# Shaping a minibinder against an SsgA family regulator

The target is an SsgA family sporulation and cell division regulator from Lentzea aerocolonigenes.

Target sequence: MDHVVARTTTTVRLHTGDGLPVREIDTQLRYDSRDPLVISFVFLLHEQNVLWALGRDLVAAGLIAPAGYGDVVLRPDDQDPGRVEFWFTDGGEGSKLSAPLSEIAAFVDRTHELVPMGEEWLWLDLDAELAKVLPAVE

Starting binder, 64 residues: MRKVKRFSSQEDLLAWLRRLRRGEPDPDIDPDRYVIVYDKRTGEYTVYAADDVEALLAALESDQ

Predicted starting complex, target first:
Amino acid sequence: MDHVVARTTTTVRLHTGDGLPVREIDTQLRYDSRDPLVISFVFLLHEQNVLWALGRDLVAAGLIAPAGYGDVVLRPDDQDPGRVEFWFTDGGEGSKLSAPLSEIAAFVDRTHELVPMGEEWLWLDLDAELAKVLPAVE
Amino acid sequence: MRKVKRFSSQEDLLAWLRRLRRGEPDPDIDPDRYVIVYDKRTGEYTVYAADDVEALLAALESDQ
């Protein structure tokens, strides 16, 4: 029947490659078992909200050591040990994001309590079966 | 040219996401990574390919 959702708030820093001041962005972390493979970063901006979905396994791996896919690399910040960085690999001088590592790690752990690693397929199959026979329930 | 999808309601966006999660292919969108921009002025949702990091950064950098 039901899905599970986890949310928490954090502050993400945007670092531009041009030496301008760091910008702080209010951010909600979100996990929804209806999309069990991803963690979402919801940036709460003035005129828009931006949801960035990334693979949960990628996020978990990037908290430990550099992990990447495509144009994005996550890694712990060697110069600020309480933070994790999100590098955009179109150039080493480009923008990056950073977030409190412990807050991201705690959230990942929370999502694993809700949907353990390796059990994501069960939630995908259940949701598909419910969609075939019943309307969405609240 | 960039490939995007636009929706004017959350219900339509969520219906599209459900189809994507069930393996109905969309040649432009990776189900393991994507960006959605919700414009508070127009109420529109725009979905960008996850490898379109440019759209993510442009939205973040342009915020006032």

In the starting model, the binder's strand 2 pairs with the target strand containing N49, L51 and A53. Binder helix 2 lies against a hydrophobic patch that includes target I25, F43, W52 and F88, while helix 1 reaches target D35 and D127.

All structures are computed, and each substitution's effect is inferred from how a prediction rates the interface, not measured. Every variant is made from and compared with the parent sequence, meaning the best design so far.

## Helix 2 and the loop before it

What happens when D52->F replaces an acid with an aromatic ring early in helix 2?

Result: The variant is predicted to bind more tightly and becomes the parent sequence. Binder D52 has no consistent partner, whereas F52 nestles against target W52, L54, V72 and F88, and its backbone hydrogen-bonds to target W52 and D90. The binder also shifts position. Burying a ring among these nonpolar side chains probably explains the gain.

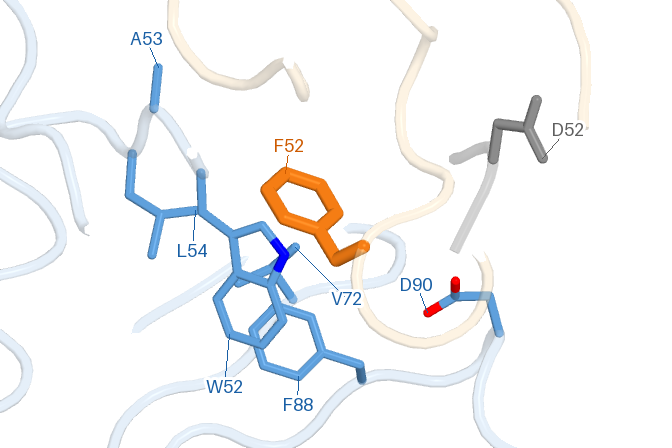
D52->F near target W52, L54, V72 and F88, with the old binder overlaid on the new pose (old side chain gray, new orange, target blue). The close-ups each come from a single predicted structure, whose polar contacts are dashed; the text follows the consensus of the predictions, so the two can differ.

What does D51->G do in the loop next door?

Result: The calculation disfavors it, so D51 stays. Glycine removes a negative charge close to target D90 and makes a backbone hydrogen bond to that residue, but the distant salt bridge from binder R18 to target D127 disappears. The local contacts alone do not explain the decline.

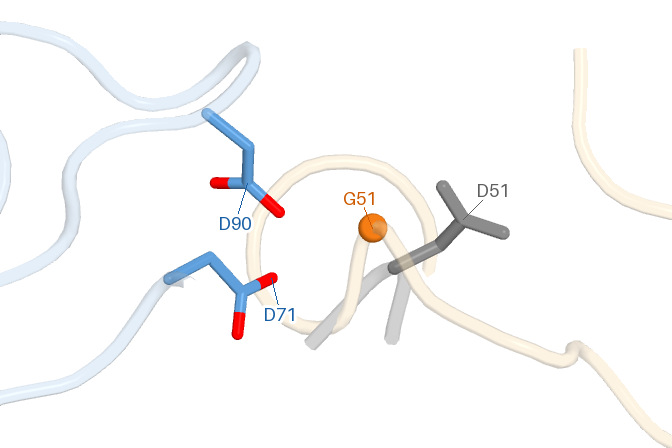
D51->G beside target D71 and D90.

How does the complex respond to a larger side chain in helix 2, L56->W?

Result: Binding is predicted to be much weaker, and leucine is kept. Binder L56 fits among target L14, I25, F43, V50 and W52. Tryptophan reaches target L97 but leaves I25, V50 and W52, while binder F52 loses its hold on target L54 and F88. The bulky ring seems to disturb the fit of both positions.

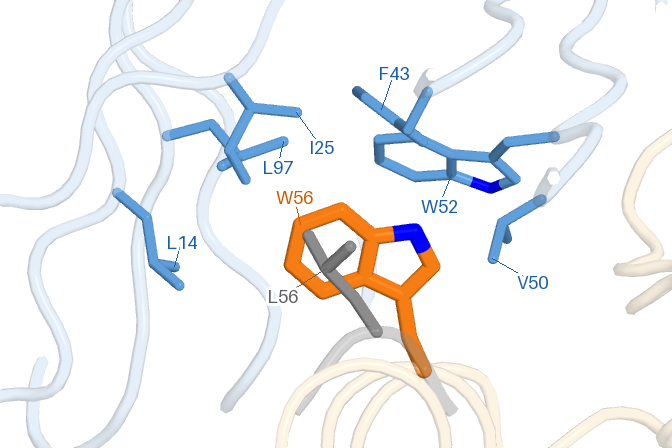
L56->W among target L14, I25, F43, V50, W52 and L97.

What follows when F52->M exchanges the helix 2 ring for a flexible chain?

Result: This substitution is predicted to diminish binding and is dropped. Methionine still meets target W52 and L54, but the packing with V72 and F88 and the hydrogen bond to D90 are gone. Hydrophobicity alone appears insufficient here, and a broad ring may fill the space better.

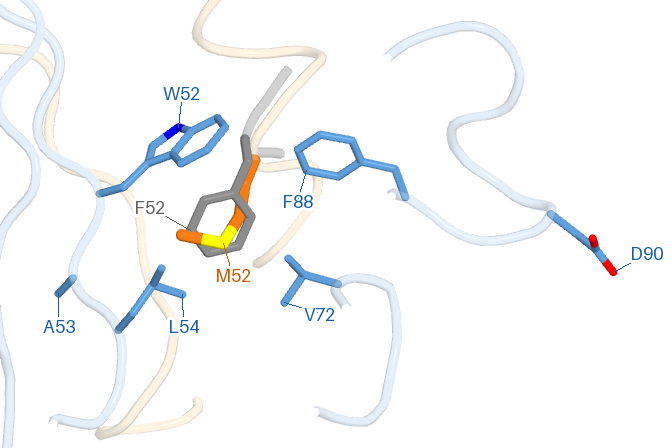
F52->M with target W52, L54, V72, F88 and D90.

## Strand 2 and the flanking helices

How do Y34->K in strand 2, D51->G in the loop and L57->F in helix 2 fare together?

Result: They are predicted to destabilize the complex, and none is kept. Binder Y34 hydrogen-bonds to target D35 and pairs with the backbone of A53, whereas lysine only grazes the target strand. The nearby backbone link from binder D32 to target G55 also goes. Binder G51 makes little contact, and F57 adds target L14 to the existing contact with T16. Looser strand pairing is a plausible cause, though the effects cannot be separated.

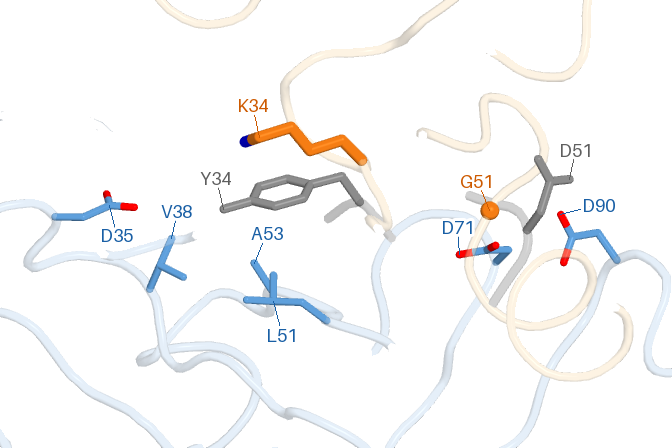
Y34->K and D51->G with target D35, L51, A53, D71 and D90.

What comes of combining L17->F in helix 1, D30->Y in a loop and R33->V in strand 2?

Result: The combination is strongly disfavored by the calculation and is discarded. The new rings, F17 and Y30, rest on target L130 and Y69 respectively, where their predecessors make little contact. Valine touches target L54 and Y69 but cannot replace arginine's salt bridge to D71 or its hydrogen bond to Y69. The binder moves and loses polar links to target D35 and D127, which the added packing apparently cannot offset.

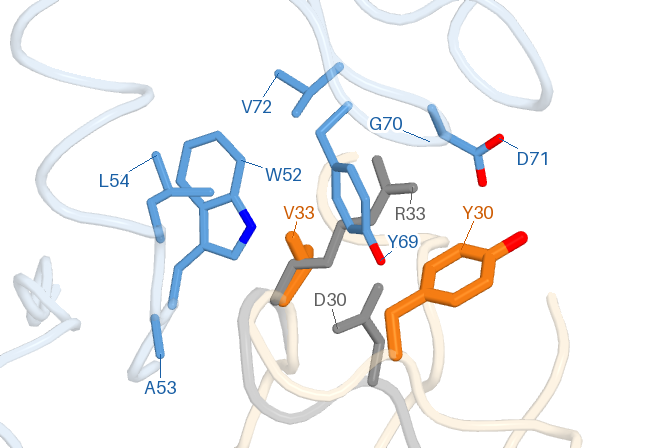
R33->V and D30->Y near target L54, Y69 and D71.

What is the effect of I36->V in strand 2 with V53->G and D63->E in helix 2?

Result: The set is predicted to stabilize the complex, and all three enter the parent sequence. Binder V36 preserves the pairing with target L51. G53 trades packing against target F88 for a backbone hydrogen bond to D90. The longer E63 retains the contacts with target L45, H46 and E47 and adds hydrogen bonds to Q48, despite approaching the negative charge of E47. The new bonds may be responsible, but no single substitution can be credited.

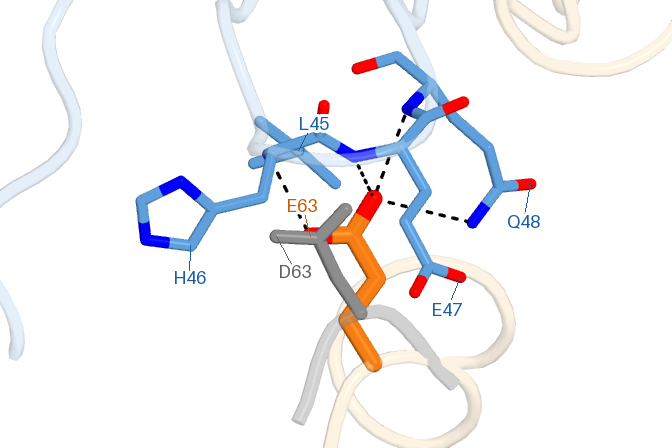
D63->E beside target L45, H46, E47 and Q48.

Where do R21->H in helix 1, Y38->F in strand 2 and the loop substitution D51->G lead?

Result: This variant is predicted to bind more weakly and is set aside. Histidine turns binder R21's salt bridge with target D35 into a hydrogen bond and no longer touches L37. Binder F38 still pairs with target N49, and G51 only brushes target D90. Losing the charge pair may matter, although it is not tested alone.

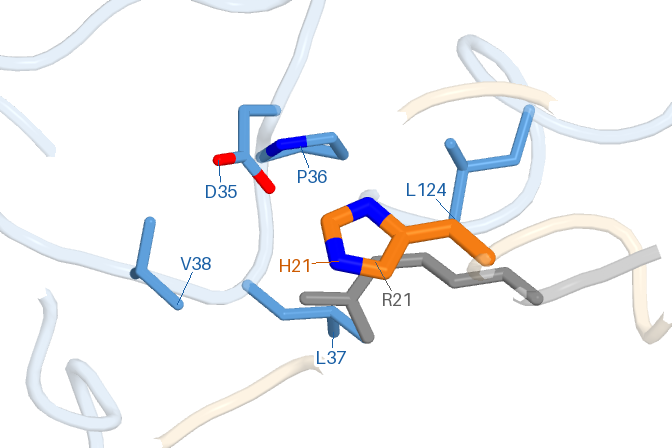
R21->H near target D35, L37 and L124.

What happens with D32->A and K40->H, in the loops flanking strand 2, plus E63->N in helix 2?

Result: Predicted binding falls sharply, so the parent sequence stands. Binder A32 keeps the backbone bond to target G55, and H40 engages target E47, Q48 and N49 much as lysine does. The shorter N63 loses the hydrogen bond to the target Q48 side chain. Some packing with target L37, E47 and V50 fades elsewhere, but these modest differences do not readily explain so large a drop.

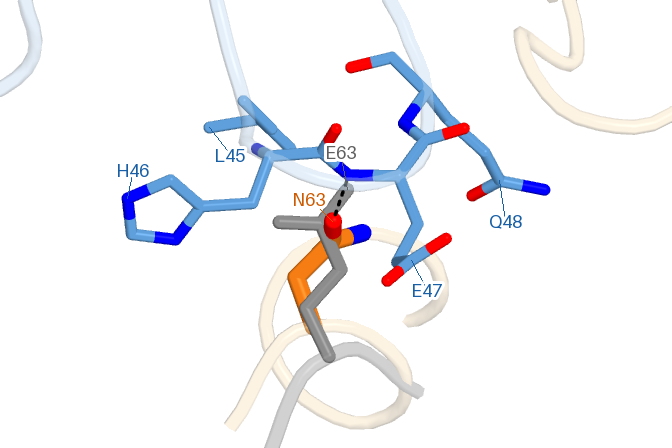
E63->N beside target L45, H46, E47 and Q48.

Does one extra carbon in strand 2, V37->L, make a difference?

Result: The prediction is essentially unchanged, and valine stays. Leucine remains against target V50 but gives up Q48, while binder Y38 gains contact with target N49. The site seems to accommodate either aliphatic side chain.

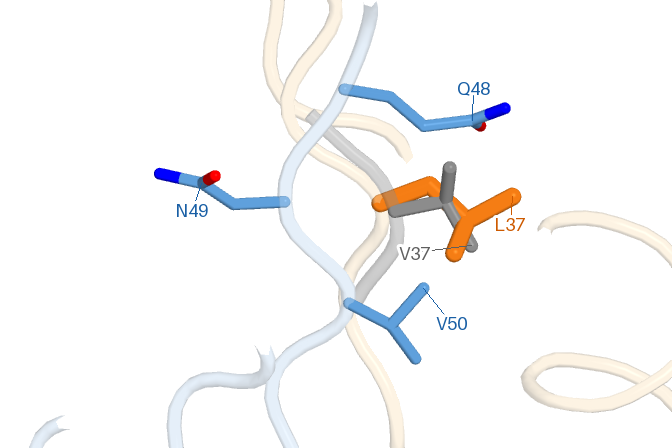
V37->L alongside target Q48, N49 and V50.

How do R21->F and R22->E in helix 1 combine with A59->I in helix 2?

Result: They are predicted to destabilize the complex greatly and are not retained. Binder F21 keeps the packing against target L37 and L124 but cannot form a salt bridge with D35. E22 meets target L126, and I59 loses alanine's backbone hydrogen bond to target Q48. Binder V35 and F52 also lose interactions with target W52. Removing two positive charges near an acidic surface may contribute.

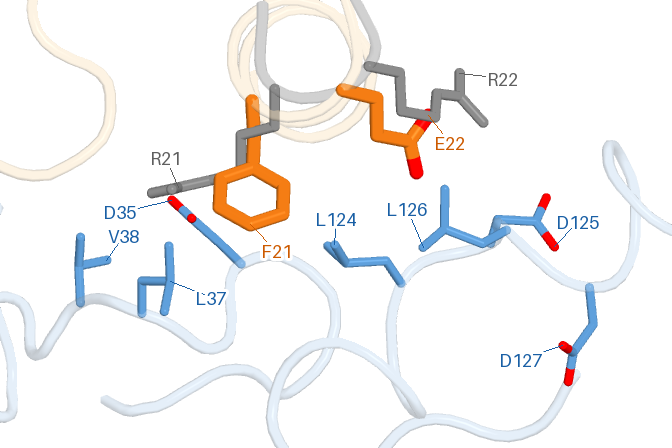
R21->F and R22->E near target D35, L37, L124, L126 and D127.

What does a smaller ring in strand 2, Y38->H, change?

Result: The calculation has no clear preference, so tyrosine remains. Either residue pairs with target N49 through its backbone, which probably explains the tolerance. Binder R41 loses its salt bridge to target E47 at little apparent cost.

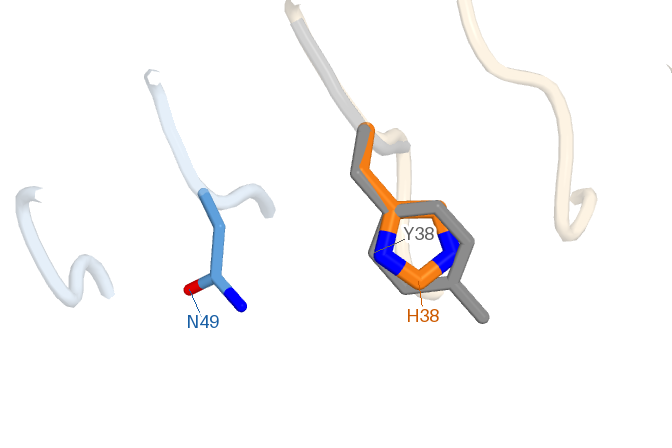
Y38->H opposite target N49.

## The hydrophobic patch and its rim

What happens when helix 2 receives F52->V, L56->G and E63->Y?

Result: The variant is predicted to bind far more weakly and is dropped. Binder V52 touches target W52 and V72 but loses L54 and the backbone hydrogen bonds. G56 has no side chain to replace leucine's packing against target I25, F43, V50, W52 and L97. Y63 rests on target L45 without glutamate's hydrogen bonds. The helix probably suffers from losing both nonpolar and polar anchors.

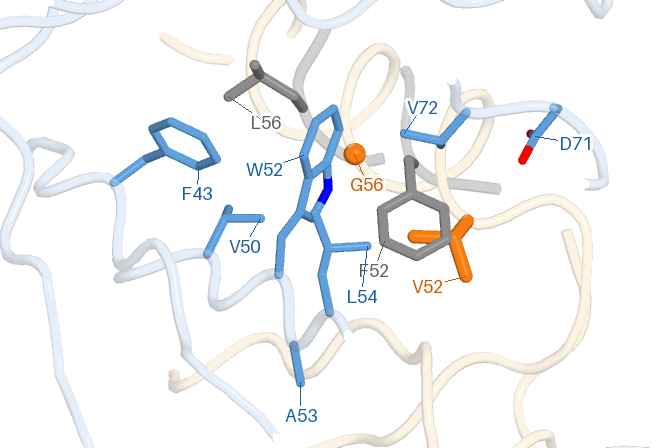
F52->V and L56->G with target F43, V50, W52, L54 and V72.

How does D51->G behave alone now that the parent sequence carries V36, G53 and E63?

Result: Predicted binding is about the same, and D51 is retained. The charge pairing with like-charged target D90 goes away, but glycine scarcely contacts D71 or D90. Since the same substitution is disfavored in the earlier parent sequence, its effect appears to depend on context.

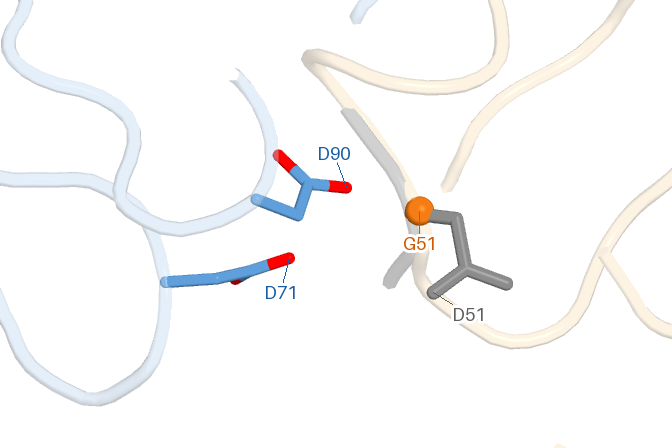
D51->G near target D71 and D90.

What do R22->V in helix 1, Y34->F in strand 2 and A55->Q in helix 2 do together?

Result: They leave the prediction roughly level and are not adopted. Binder positions 22 and 55 only skim the target before and after. F34 lacks the hydroxyl that bonds to target D35, yet preserves the packing and backbone pairing with A53. That hydroxyl seems dispensable in this setting.

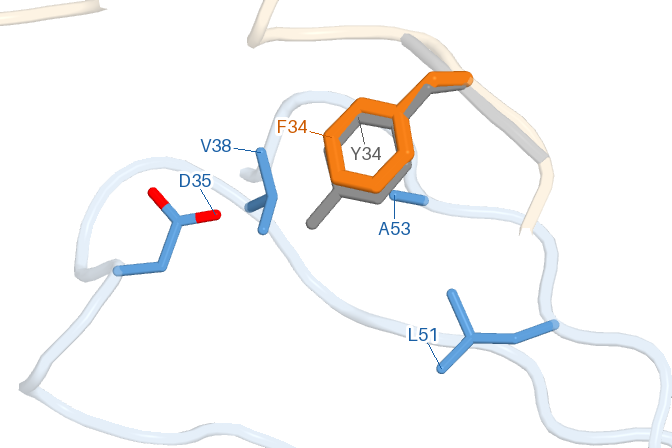
Y34->F with target D35, V38, L51 and A53.

And what if Y34->F instead accompanies F52->L and E63->Y in helix 2?

Result: This set is predicted to diminish binding severely and is discarded. The binder shifts, and F34 no longer pairs with target A53. Binder L52 meets target F43, W52 and F88, leaving L54 and V72, while Y63 only leans on target H46. Because Y34->F is tolerated in the preceding variant, the helix substitutions or the combination are likelier causes.

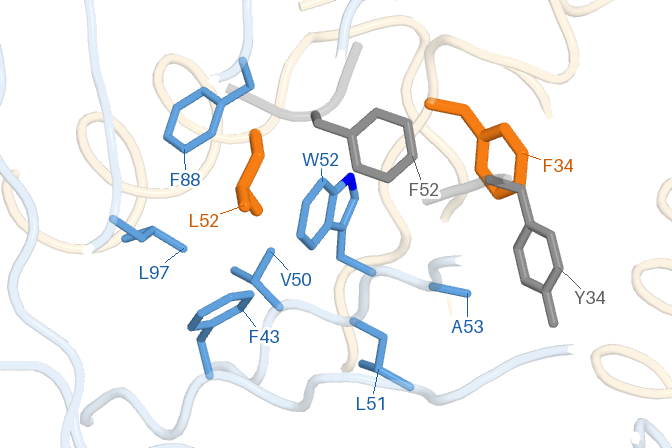
F52->L and Y34->F with target F43, W52, A53 and F88.

How does the binder fare with D30->W in a loop, V37->I in strand 2 and L56->N in helix 2?

Result: The calculation heavily disfavors this variant, leaving the parent sequence in place. Binder W30 finds no lasting partner, and I37 touches target Q48 and V50 just as valine does. N56 loses leucine's packing and merely grazes target W52. A polar amide facing the hydrophobic patch is the likeliest problem, though it is not isolated.

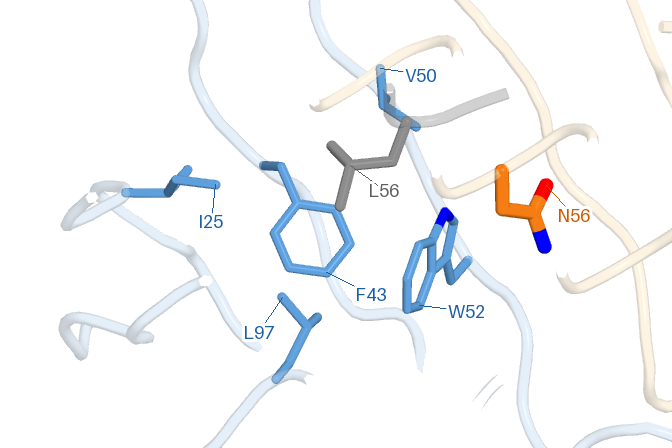
L56->N among target I25, F43, V50, W52 and L97.

## The whole interface

The best design carries I36->V, D52->F, V53->G and D63->E. It is predicted to bind far more tightly than the starting binder, with a confidently modelled interface.

Final sequence: MRKVKRFSSQEDLLAWLRRLRRGEPDPDIDPDRYVVVYDKRTGEYTVYAADFGEALLAALESEQ

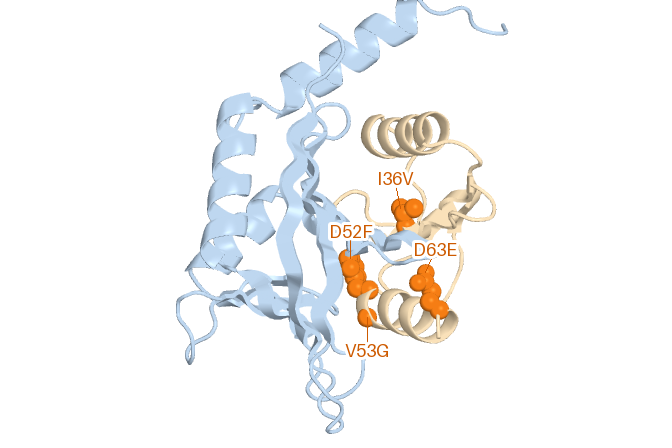
The final complex, with the target pale blue, the binder pale orange and side chains that differ from the start as orange spheres.

The predictions favor a helix 2 with well-fitted hydrophobic anchors: phenylalanine at binder position 52 against target W52, L54 and V72, and leucine at 56 against target I25, F43, V50, W52 and L97. Single substitutions support both choices. Glutamate at 63, hydrogen-bonding to target H46 through Q48, is favored as part of a set with binder V36 and G53.

Along strand 2, the models favor intact backbone pairing from binder positions 34, 36 and 38 to target A53, L51 and N49, with some freedom in side chains at 34, 37 and 38. Binder arginines at 18, 21 and 33 complement target D127, D35 and D71, although their individual contributions are untested.

The predictions argue against methionine or aspartate at binder position 52 and tryptophan at 56. With less certainty, because the substitutions come in groups, they also discourage smaller aliphatic residues at 52, glycine or asparagine at 56, tyrosine or asparagine at 63, lysine at 34, and removal of the positive charges at 21 and 33.